Biochemist: How does an antibody grip a surface where a small nonpolar patch lies among charged and amide side chains that water already solvates well? That is the problem on this mostly helical site of small ribosomal subunit protein bS20 from Lysinibacillus sphaericus.

The target is: MPNIKSAIKRVKVNEKANIANSQAKSAMRTTVKKAENAVAENAENKQELLQAAFKSLDKAASKGLIHKNAAARKKSRLAKKA

The starting Fv is: VH: QVQLQESGPGLVKPSETLSLTCTVSGFLSIYEFYHWVRQAPGKGLEWLGVILGNVFIRYNTPFTSRLTISVDTSKNQFSLKLSSVTAADTAVYYCARTKQGAIAHWGQGTLVTVSS VL: EIVLTQSPDFQSVTPKEKVTITCRASQSVRKNLHWYQQKPDQSPKLLIKHASTLVSGIPSRFSGSGSGTDFTLTINSLEAEDAATYYCQQNKGLPLTFGQGTKLEIK

Modelled complex:
């Protein structure tokens, strides 16, 4: 039989990783949405929000949370509308 | 402390291409806005264009057909090419970088003279 | 394109006097208006960002005010080294634009 302490530890580590990944994806989506809204409204801080969105998309891609092609496509769409 | 340094030929013949490079000391971030600005002798400042990585590039309206701005992260450089130059393109050319929403870091400038 | 018009174009001033330079935008730039100092044969130097925020290392005699279309740069007690050309610049819209400049000379 597998060691129960080892199995419990593996489940706890997996749950923590899943929560962190979901939080990172949610933070990235929020940052991108802020940039999209700022572009649409020609907001005062549009440039800063655009910088933050590009950085957040690339960071998410480097962590494997989204595919690098998805990050590149979203950055290109933001850049076209800005 | 980040420093920017323009380099390139100081003399360019009419109808040719003006080519300049800005070297960013330390690290060129693809998440920062980099600009080219010029100043004709005795005149004011004229914004030429901006680049953010290789994804966001914008040029001032009179230059859209002649101006190319590009970045080479492996060399920590970004570049300007202005084609079909005339005497009106004689100016001091500055490279610069935005920090916290304002253009804060400037190179020393390089004079480019367009003359036969 | 957002046109910035400075006033005056030129001013000859005595040290320790208060100097006021204005910048008017052709449409609202909200707070996206910045001030630069340029001495002869030097690069522009950022003084004030976002209309009123003094940049670190700039003397406190410099201040900026305004929002929307009307902006003011103030030098509260002019020093000899403040002889320069001053530019306003907006980044609310593309293309980025500068005012035509205000040259200050010392009497």
């Amino acid at each position: 039989m597998p060691n129960i302490k080892s199995a419990i530890k593996r489940v706890k580590v997996n749950e923590k990783a899943n929560i962190a990944n979901s939080q990172a994806k949610s933070a990235m989506r929020t940052t991108v949405k802020k940039a999209e809204n700022a572009v649409a409204e020609n907001a005062e801080n549009k440039q800063e929000l655009l910088q933050a969105a590009f950085k957040s998309l690339d960071k998410a891609a480097s962590k494997g949370l989204i595919h690098k092609n998805a990050a590149a496509r979203k950055k290109s769409r933001l850049a076209k509308k800005a | 402390q980040v420093q920017l340094q323009e380099s390139g030929p100081g003399l360019v013949k009419p109808s040719e291409t003006l080519s300049l490079t800005c070297t960013v000391s330390g690290f060129l971030s693809i998440y920062e806005f980099y600009h080219w600005v010029r100043q004709a002798p005795g005149k004011g400042l004229e914004w030429l264009g901006v680049i953010l990585g290789n994804v966001f590039i914008r040029y001032n309206t009179p230059f859209t057909s002649r101006l190319t701005i590009s970045v080479d992260t492996s060399k920590n450089q970004f570049s300007l090419k202005l084609s079909s130059v005339t005497a009106a393109d004689t100016a001091v050319y500055y490279c610069a970088r935005t920090k916290q929403g304002a253009i804060a870091h400037w190179g020393q400038g390089t004079l480019v003279t367009v003359s036969s | 394109e957002i046109v910035l018009t400075q006033s005056p174009d030129f001013q000859s001033v005595t040290p320790k006097e208060k100097v006021t330079i204005t910048c008017r935008a052709s449409q609202s730039v909200r707070k996206n208006l910045h001030w630069y100092q340029q001495k002869p044969d030097q690069s522009p130097k950022l003084l004030i960002k976002h209309a009123s925020t003094l940049v670190s290392g700039i003397p406190s005699r410099f201040s900026g005010s305004g929002s929307g279309t009307d902006f003011t740069l103030t030098i509260n007690s002019l020093e000899a080294e403040d002889a320069a050309t001053y530019y306003c610049q907006q980044n609310k819209g593309l293309p980025l634009t500068f005012g035509q400049g205000t040259k200050l000379e010392i009497k």

Structural biologist: All structures and binding effects here come from computer modelling, not measurement. Numbering runs sequentially along each chain. Antibody residues are marked heavy or light, and unmarked ones are the target's.

Biochemist: What happens with heavy E32K/F56L/Q100K plus light K31R?

Structural biologist: Initially, heavy Glu32 hydrogen-bonds to target Gln51, heavy Phe56 lies against Leu50, Ala79 and Ala82, heavy Gln100 grazes Glu48, and light Lys31's backbone bonds to Glu44. The mutant ranks better and becomes the current lead. Heavy Leu56 keeps only Ala79, but the backbones of heavy Lys100 and Gly101 now bond to Glu48. Added positive charge may suit this acidic region, though no single change can be credited.

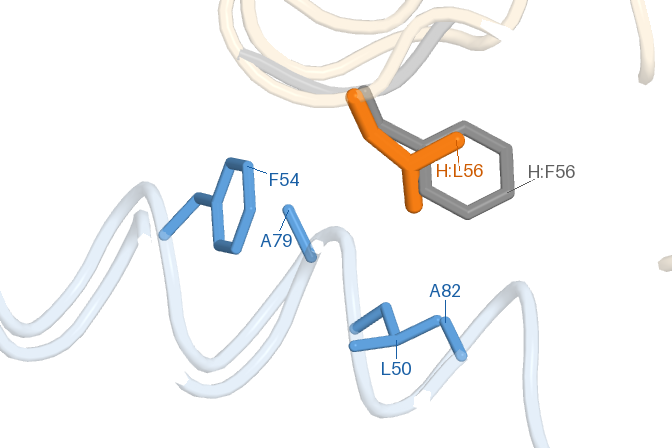
Heavy F56L, old side chain gray and new orange, with target Leu50, Phe54, Ala79 and Ala82 in blue. Dashes in these pictures mark polar contacts in a single prediction; some don't hold up in repeat predictions, and the text doesn't count them.

Biochemist: And heavy F33L with light K92Q?

Structural biologist: Heavy Phe33, in CDR-H1, covers target Gln47, Leu50 and Gln51, while light Lys92's backbone bonds to Asn42. Predicted binding is greatly reduced. Light Gln92 still bonds to Asn42, but heavy Leu33 loses Leu50 and a backbone bond to Gln51, suggesting that the ring fits this helix better.

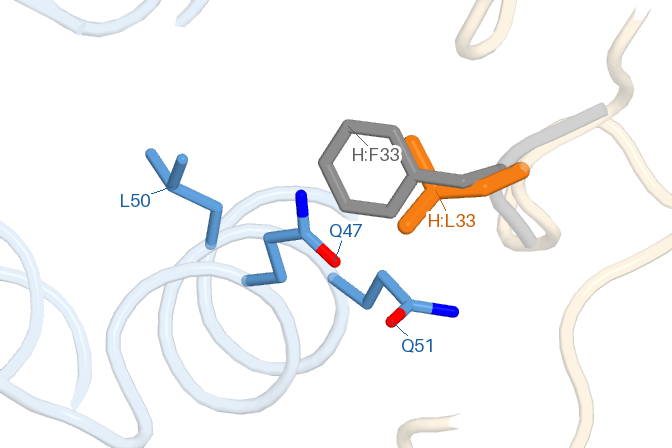
Heavy F33L beside target Gln47, Leu50 and Gln51.

Biochemist: What about heavy Y31D/V55Y?

Structural biologist: Heavy Tyr31 rests on target Phe54, Lys55 and Asp58, hydrogen-bonding to the last, and heavy Val55 touches Phe54 and Lys75. This scores far below the current lead, with no reliable pose. Replacing a ring with a carboxylate near Asp58 is a plausible cause, as is crowding by the new tyrosine.

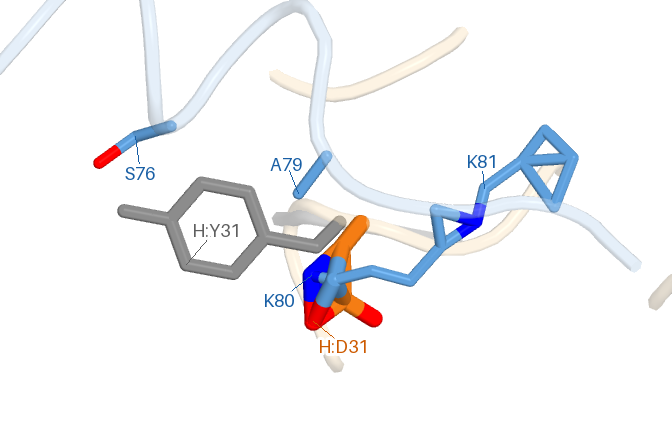
Heavy Y31D, the old binder overlaid on the new pose, with target Ser76, Ala79, Lys80 and Lys81.

Biochemist: Suppose we take heavy Y31M/V55I/K100R with light K92A?

Structural biologist: That replaces the same pair on target Phe54, plus lysines whose backbones bond to Glu48 and Asn42. The modelled interaction gets much weaker, and the pose is uncertain. Both mutants lacking heavy Tyr31 fare badly, which implicates its ring and hydroxyl, although both also alter heavy Val55.

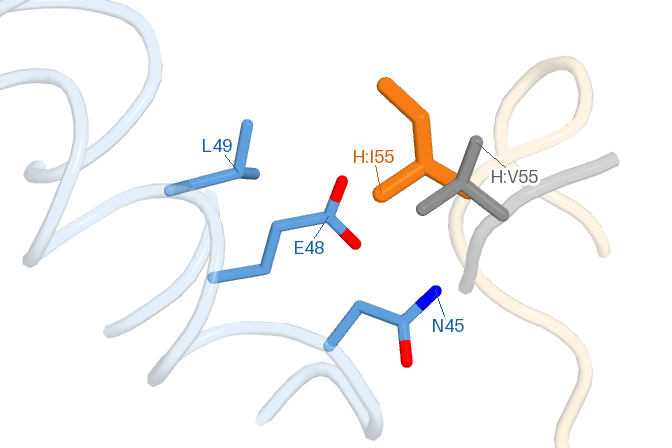
Heavy V55I, the old binder overlaid on the new pose, with target Asn45, Glu48 and Leu49.

Biochemist: How does heavy V55E/K99R fare?

Structural biologist: The valine sits against target Phe54 and Lys75, and the lysine skims Glu48. Predicted binding is essentially unchanged. Heavy Glu55 keeps the packing and forms a salt bridge with Lys75, perhaps repaying only the cost of desolvating the charges.

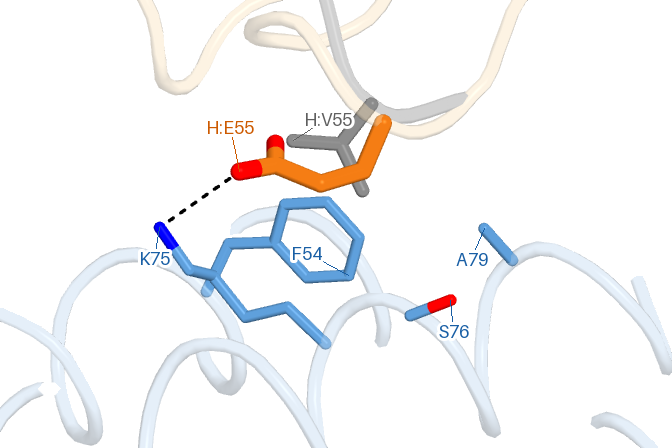
Heavy V55E with target Phe54 and Lys75.

Biochemist: And heavy K100Q with light R30G/N32D/G93D?

Structural biologist: Heavy Lys100 bonds to target Glu48, light Arg30 bonds to Asn42's backbone, light Asn32 touches Glu44, and light Gly93 has no regular partner. The mutant ranks slightly worse. Light Asp93 gains a bond to Asn42, but light Gly30 and Asp32 hardly reach the target, and extra negative charge probably suits this acidic loop poorly.

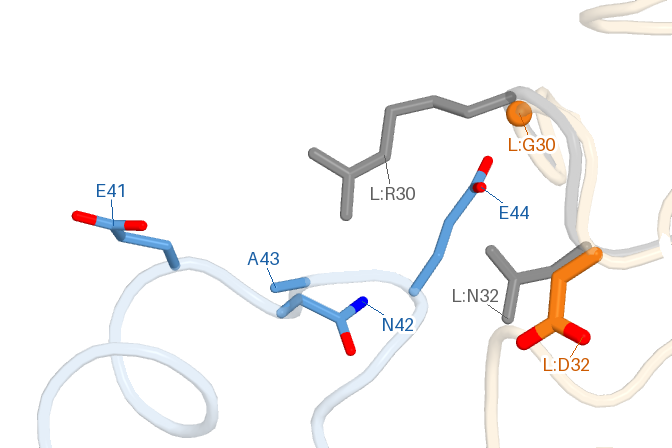
Light R30G/N32D near target Glu41, Asn42 and Glu44.

Biochemist: What does light K92Y/L94W do in CDR-L3?

Structural biologist: The lysine bonds through its backbone to target Asn42, and the leucine just brushes Ala82. Predicted binding is improved, making this the current lead. Light Tyr92 keeps the bond and also leans on Asn42, while light Trp94 hydrogen-bonds to Ala82's backbone, which a leucine side chain cannot do. Either gain could be responsible.

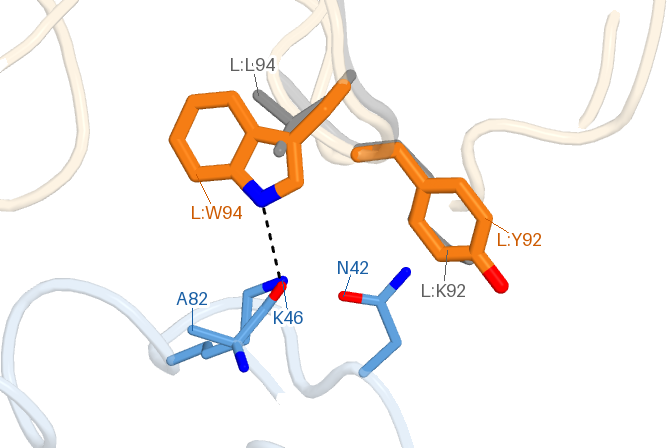
Light K92Y/L94W with target Asn42, Lys46 and Ala82.

Biochemist: How about heavy R58K/T98I/K100S with light R30G?

Structural biologist: Heavy Arg58 bonds to the target backbone at Ala79, and light Arg30 at Glu41 and Asn42. Heavy Thr98 grazes Gln47, and heavy Lys100 bonds to Glu48. The set is predicted to be harmless. Heavy Lys58 switches to Ala82, heavy Ser100 keeps the backbone bond, and heavy Ile98 presses on Gln47, possibly offsetting the lost light-chain bonds.

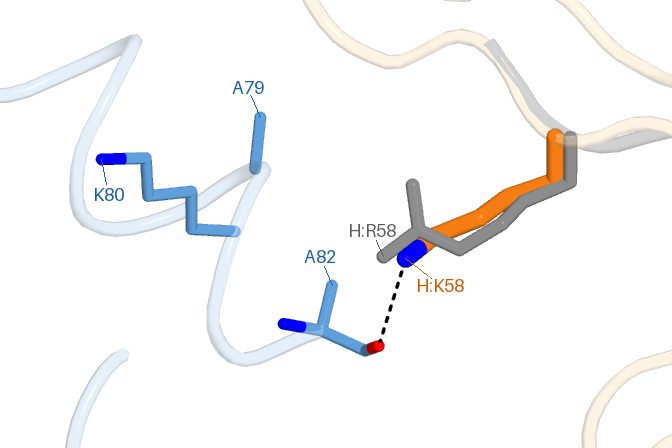
Heavy R58K near target Ala79, Lys80 and Ala82.

Biochemist: And heavy L52F/V55D/K100S with light W94Y?

Structural biologist: Heavy Leu52 and Val55 meet target Phe54, heavy Lys100 bonds to Glu48, and light Trp94 to Ala82. The mutant scores about level with the current lead. Heavy Phe52 spreads across Leu50, Gln51 and Phe54, which may compensate for light Tyr94 missing the Ala82 bond.

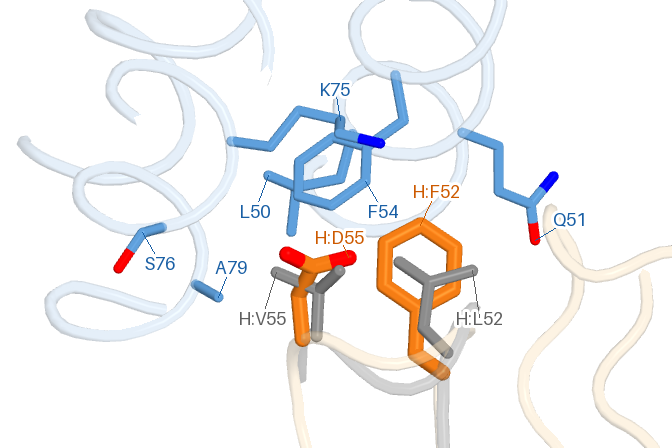
Heavy L52F/V55D with target Leu50, Gln51, Phe54 and Lys75.

Biochemist: What of heavy K32V/K100N?

Structural biologist: The first lysine scarcely meets target Gln51, and the second's backbone bonds to Glu48. The ranking hardly moves. Backbone bonds from CDR-H3 to Glu48 disappear while heavy Leu52 gains Leu50, so those bonds seem replaceable.

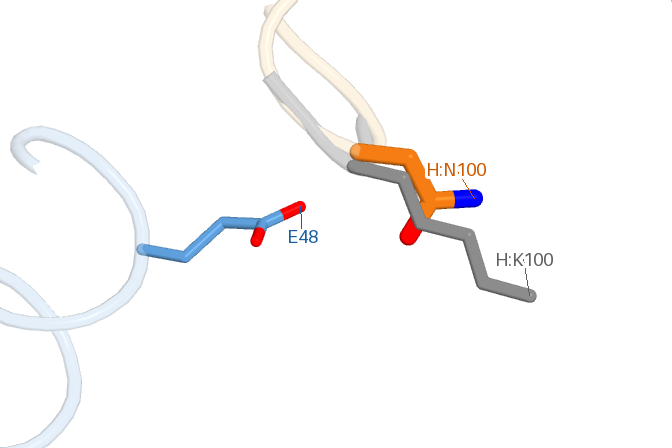
Heavy K100N beside target Glu48.

Biochemist: And light R31N/Y92S?

Structural biologist: The arginine skims target Glu44, and the tyrosine lies against Asn42. The modelled interaction gets weaker. Light Asn31 bonds to Glu44 and light Ser92 to Asn42 and Lys46, but such bonds compete with water and may not replace the lost packing and charge.

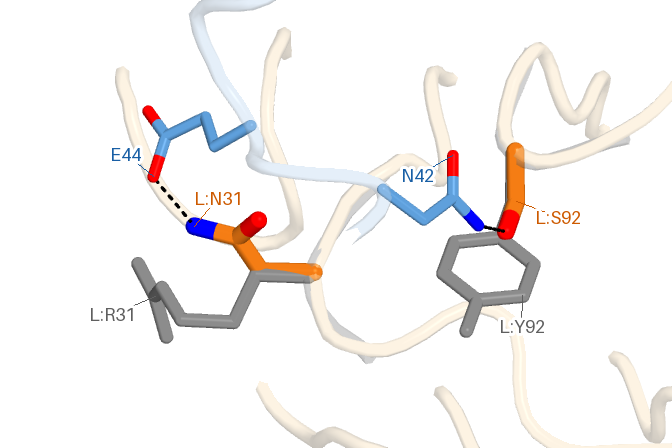
Light R31N/Y92S with target Asn42 and Glu44.

Biochemist: What follows from light Y92D/W94Y?

Structural biologist: These rings engage target Asn42 and the backbone of Ala82, respectively. Replacing them is predicted to be harmful. Light Asp92 keeps only its backbone bond, and light Tyr94 hardly reaches Ala82. Since W94Y is tolerated in another combination, I suspect the carboxylate beside an acidic loop.

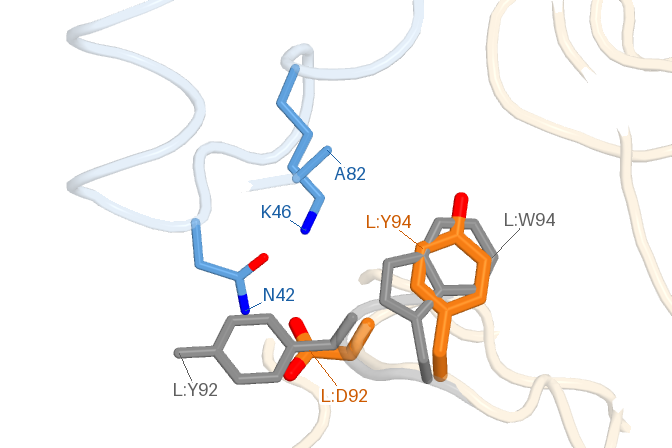
Light Y92D/W94Y near target Asn42, Lys46 and Ala82.

Biochemist: How does heavy K32T with light H50K compare?

Structural biologist: Heavy Lys32 brushes target Gln51, and light His50 rests on Glu44. Predicted binding stays about the same. Light Lys50 forms a salt bridge with Glu48 as heavy Lys100 and Gly101 lose their bonds to it, apparently an even trade.

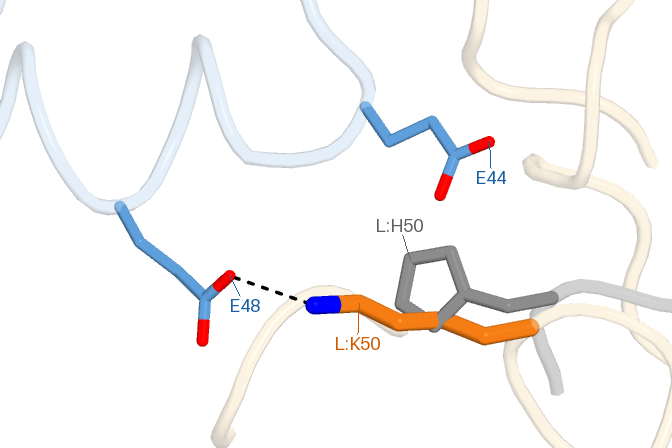
Light H50K with target Glu44 and Glu48.

Biochemist: And heavy R58K/G101N?

Structural biologist: The arginine bonds to target Ala79's backbone, and the glycine's backbone to Glu48. This ranks alongside the current lead. Heavy Asn101 touches Asn45 and bonds to Gln47 and Glu48, but heavy Lys58 makes no hydrogen bond, so gain and loss may cancel.

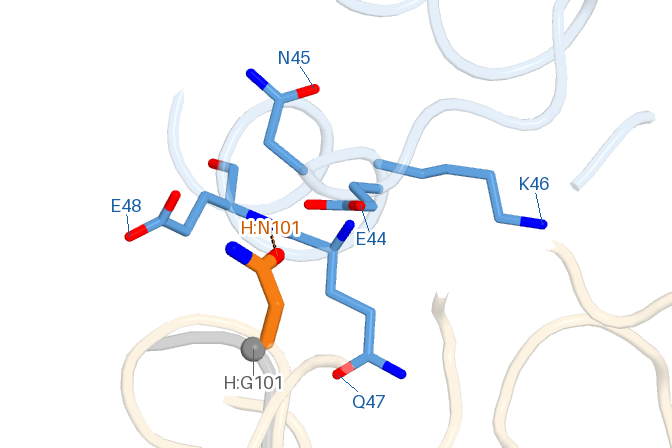
Heavy G101N among target Asn45, Gln47 and Glu48.

Biochemist: What about heavy L28F/G101N?

Structural biologist: Heavy Leu28 has no lasting target contact, and heavy Gly101 has that bond to Glu48. The mutant ranks slightly better and becomes the current lead. Heavy Asn101, whose amide can donate and accept hydrogen bonds, engages Glu48's side chain and the backbones of Gln47 and Glu48, now with heavy Arg58 retained. That may explain the edge. Heavy Phe28 stays off the target, so contacts cannot explain any contribution it makes.

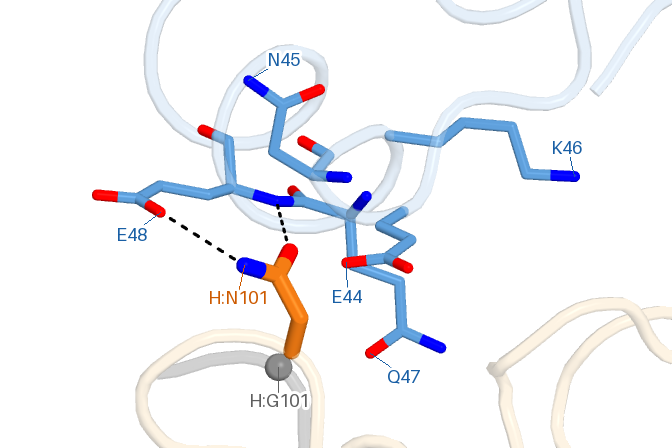
Heavy G101N with target residues Glu44 through Glu48.

Biochemist: And heavy G53F with light N32R?

Structural biologist: The glycine only grazes target Phe54, as the asparagine does Asn42 and Glu44. Predicted binding is reduced. Heavy Phe53 reaches Phe54, Asp58 and Lys75, and light Arg32 bonds to Asn42 and Ala43 but sits near Lys46. Charge repulsion, or strain from replacing glycine, could outweigh the added contacts.

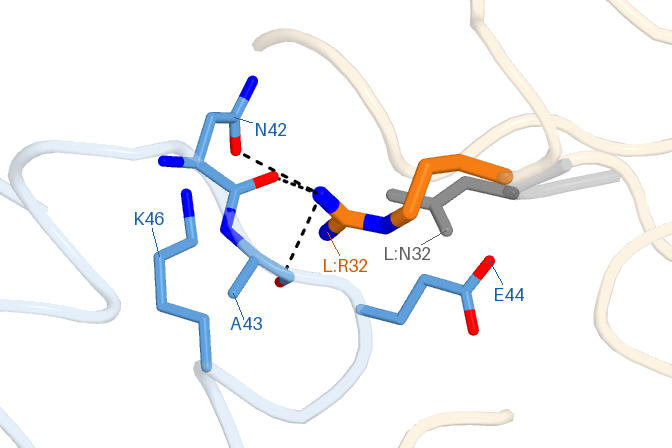
Light N32R beside target Asn42, Ala43, Glu44 and Lys46.

Biochemist: What does heavy K32T/L56I do?

Structural biologist: The lysine skims target Gln51, and the leucine sits on Ala79. This scores below the current lead. Heavy Ile56 adds Phe54 and Ala82, yet heavy Phe33 and Leu52 both lose Leu50. K32T is tolerated elsewhere, so isoleucine's branching near the backbone may be disturbing its neighbours.

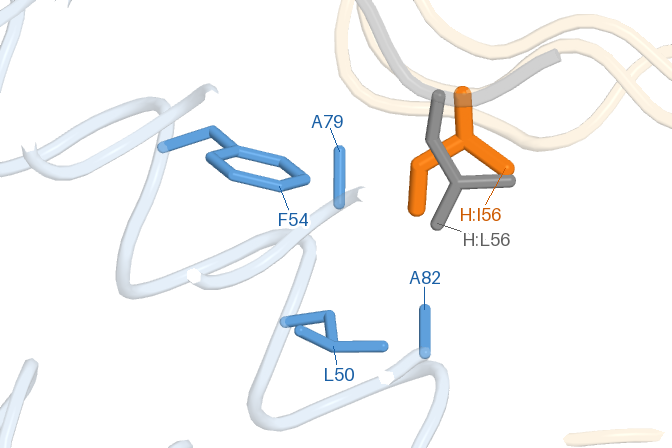
Heavy L56I with target Leu50, Phe54, Ala79 and Ala82.

Biochemist: And heavy N101Y with light Y92T?

Structural biologist: Heavy Asn101 bonds to target Gln47 and Glu48, and light Tyr92 leans on Asn42. The pair is predicted to be harmless. Heavy Tyr101 makes only glancing contact, and light Thr92 keeps just the backbone bond. Wider packing by heavy Leu56 and a restored bond from heavy Lys100 to Glu48 may compensate.

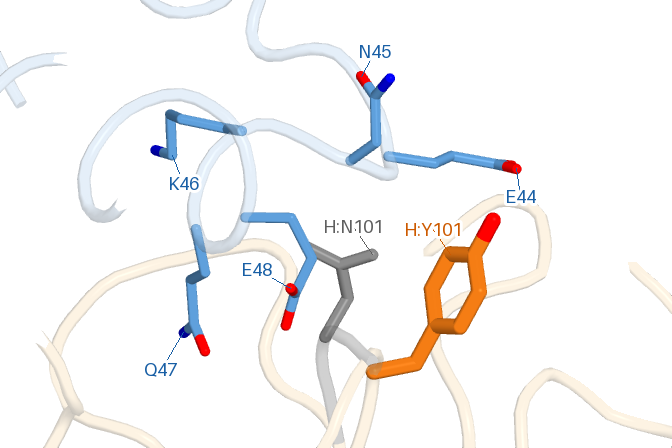
Heavy N101Y near target Glu44, Asn45 and Glu48.

Biochemist: How about light R31K/Y92K?

Structural biologist: The arginine brushes target Glu44, and the tyrosine covers Asn42. The mutant ranks worse. Light Lys31 remains peripheral, while light Lys92 keeps the backbone bond without the packing. Threonine is tolerated without that packing too, so lysine itself may fit poorly, though neither change is isolated.

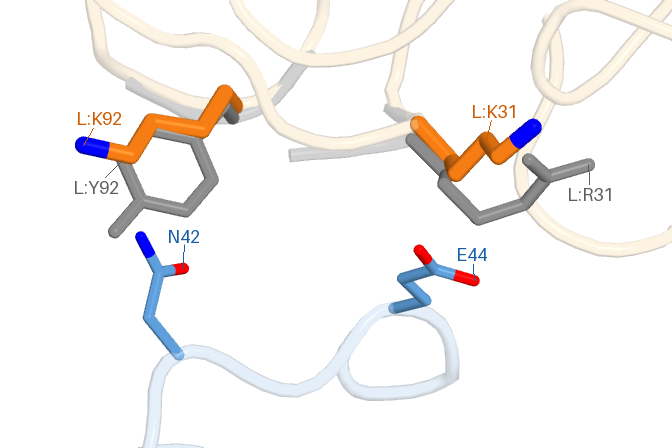
Light R31K/Y92K with target Asn42 and Glu44.

Biochemist: Which design comes out best overall?

Structural biologist: The one carrying heavy L28F/E32K/F56L/Q100K/G101N and light K31R/K92Y/L94W. It ranks far better than the start, with a confidently predicted interface.

Its sequence is: VH: QVQLQESGPGLVKPSETLSLTCTVSGFFSIYKFYHWVRQAPGKGLEWLGVILGNVLIRYNTPFTSRLTISVDTSKNQFSLKLSSVTAADTAVYYCARTKKNAIAHWGQGTLVTVSS VL: EIVLTQSPDFQSVTPKEKVTITCRASQSVRRNLHWYQQKPDQSPKLLIKHASTLVSGIPSRFSGSGSGTDFTLTINSLEAEDAATYYCQQNYGWPLTFGQGTKLEIK

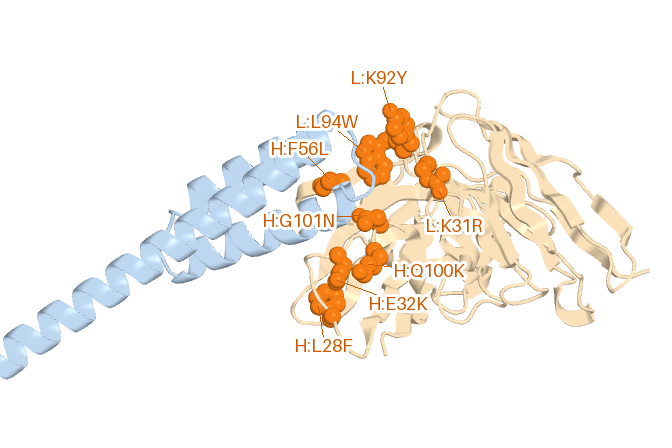
The whole final complex, target pale blue and binder pale orange, with side chains that differ from the start as orange spheres.

Biochemist: So what does this target want from a binder?

Structural biologist: The predictions favor aromatic rings on its helical face: heavy Tyr31 against Phe54, Lys55 and Asp58, and heavy Phe33 against Gln47, Leu50 and Gln51, supported by nonpolar heavy Leu52 and Leu56. Around that core they favor hydrogen-bond donors for the target backbone, such as heavy Arg58, heavy Asn101 and light Trp94, with light Tyr92 against Asn42, although each is replaceable in some combination. Heavy positions 32 and 100 accept varied side chains, and heavy 55 tolerates acids.

They disfavor combinations that remove either core ring, put isoleucine at heavy 56, add bulk at heavy 53 and light 32, or bring light-chain carboxylates toward the Asn42 to Glu44 loop. An extra salt bridge or hydrogen bond does not guarantee better predicted binding, especially when it displaces an existing contact.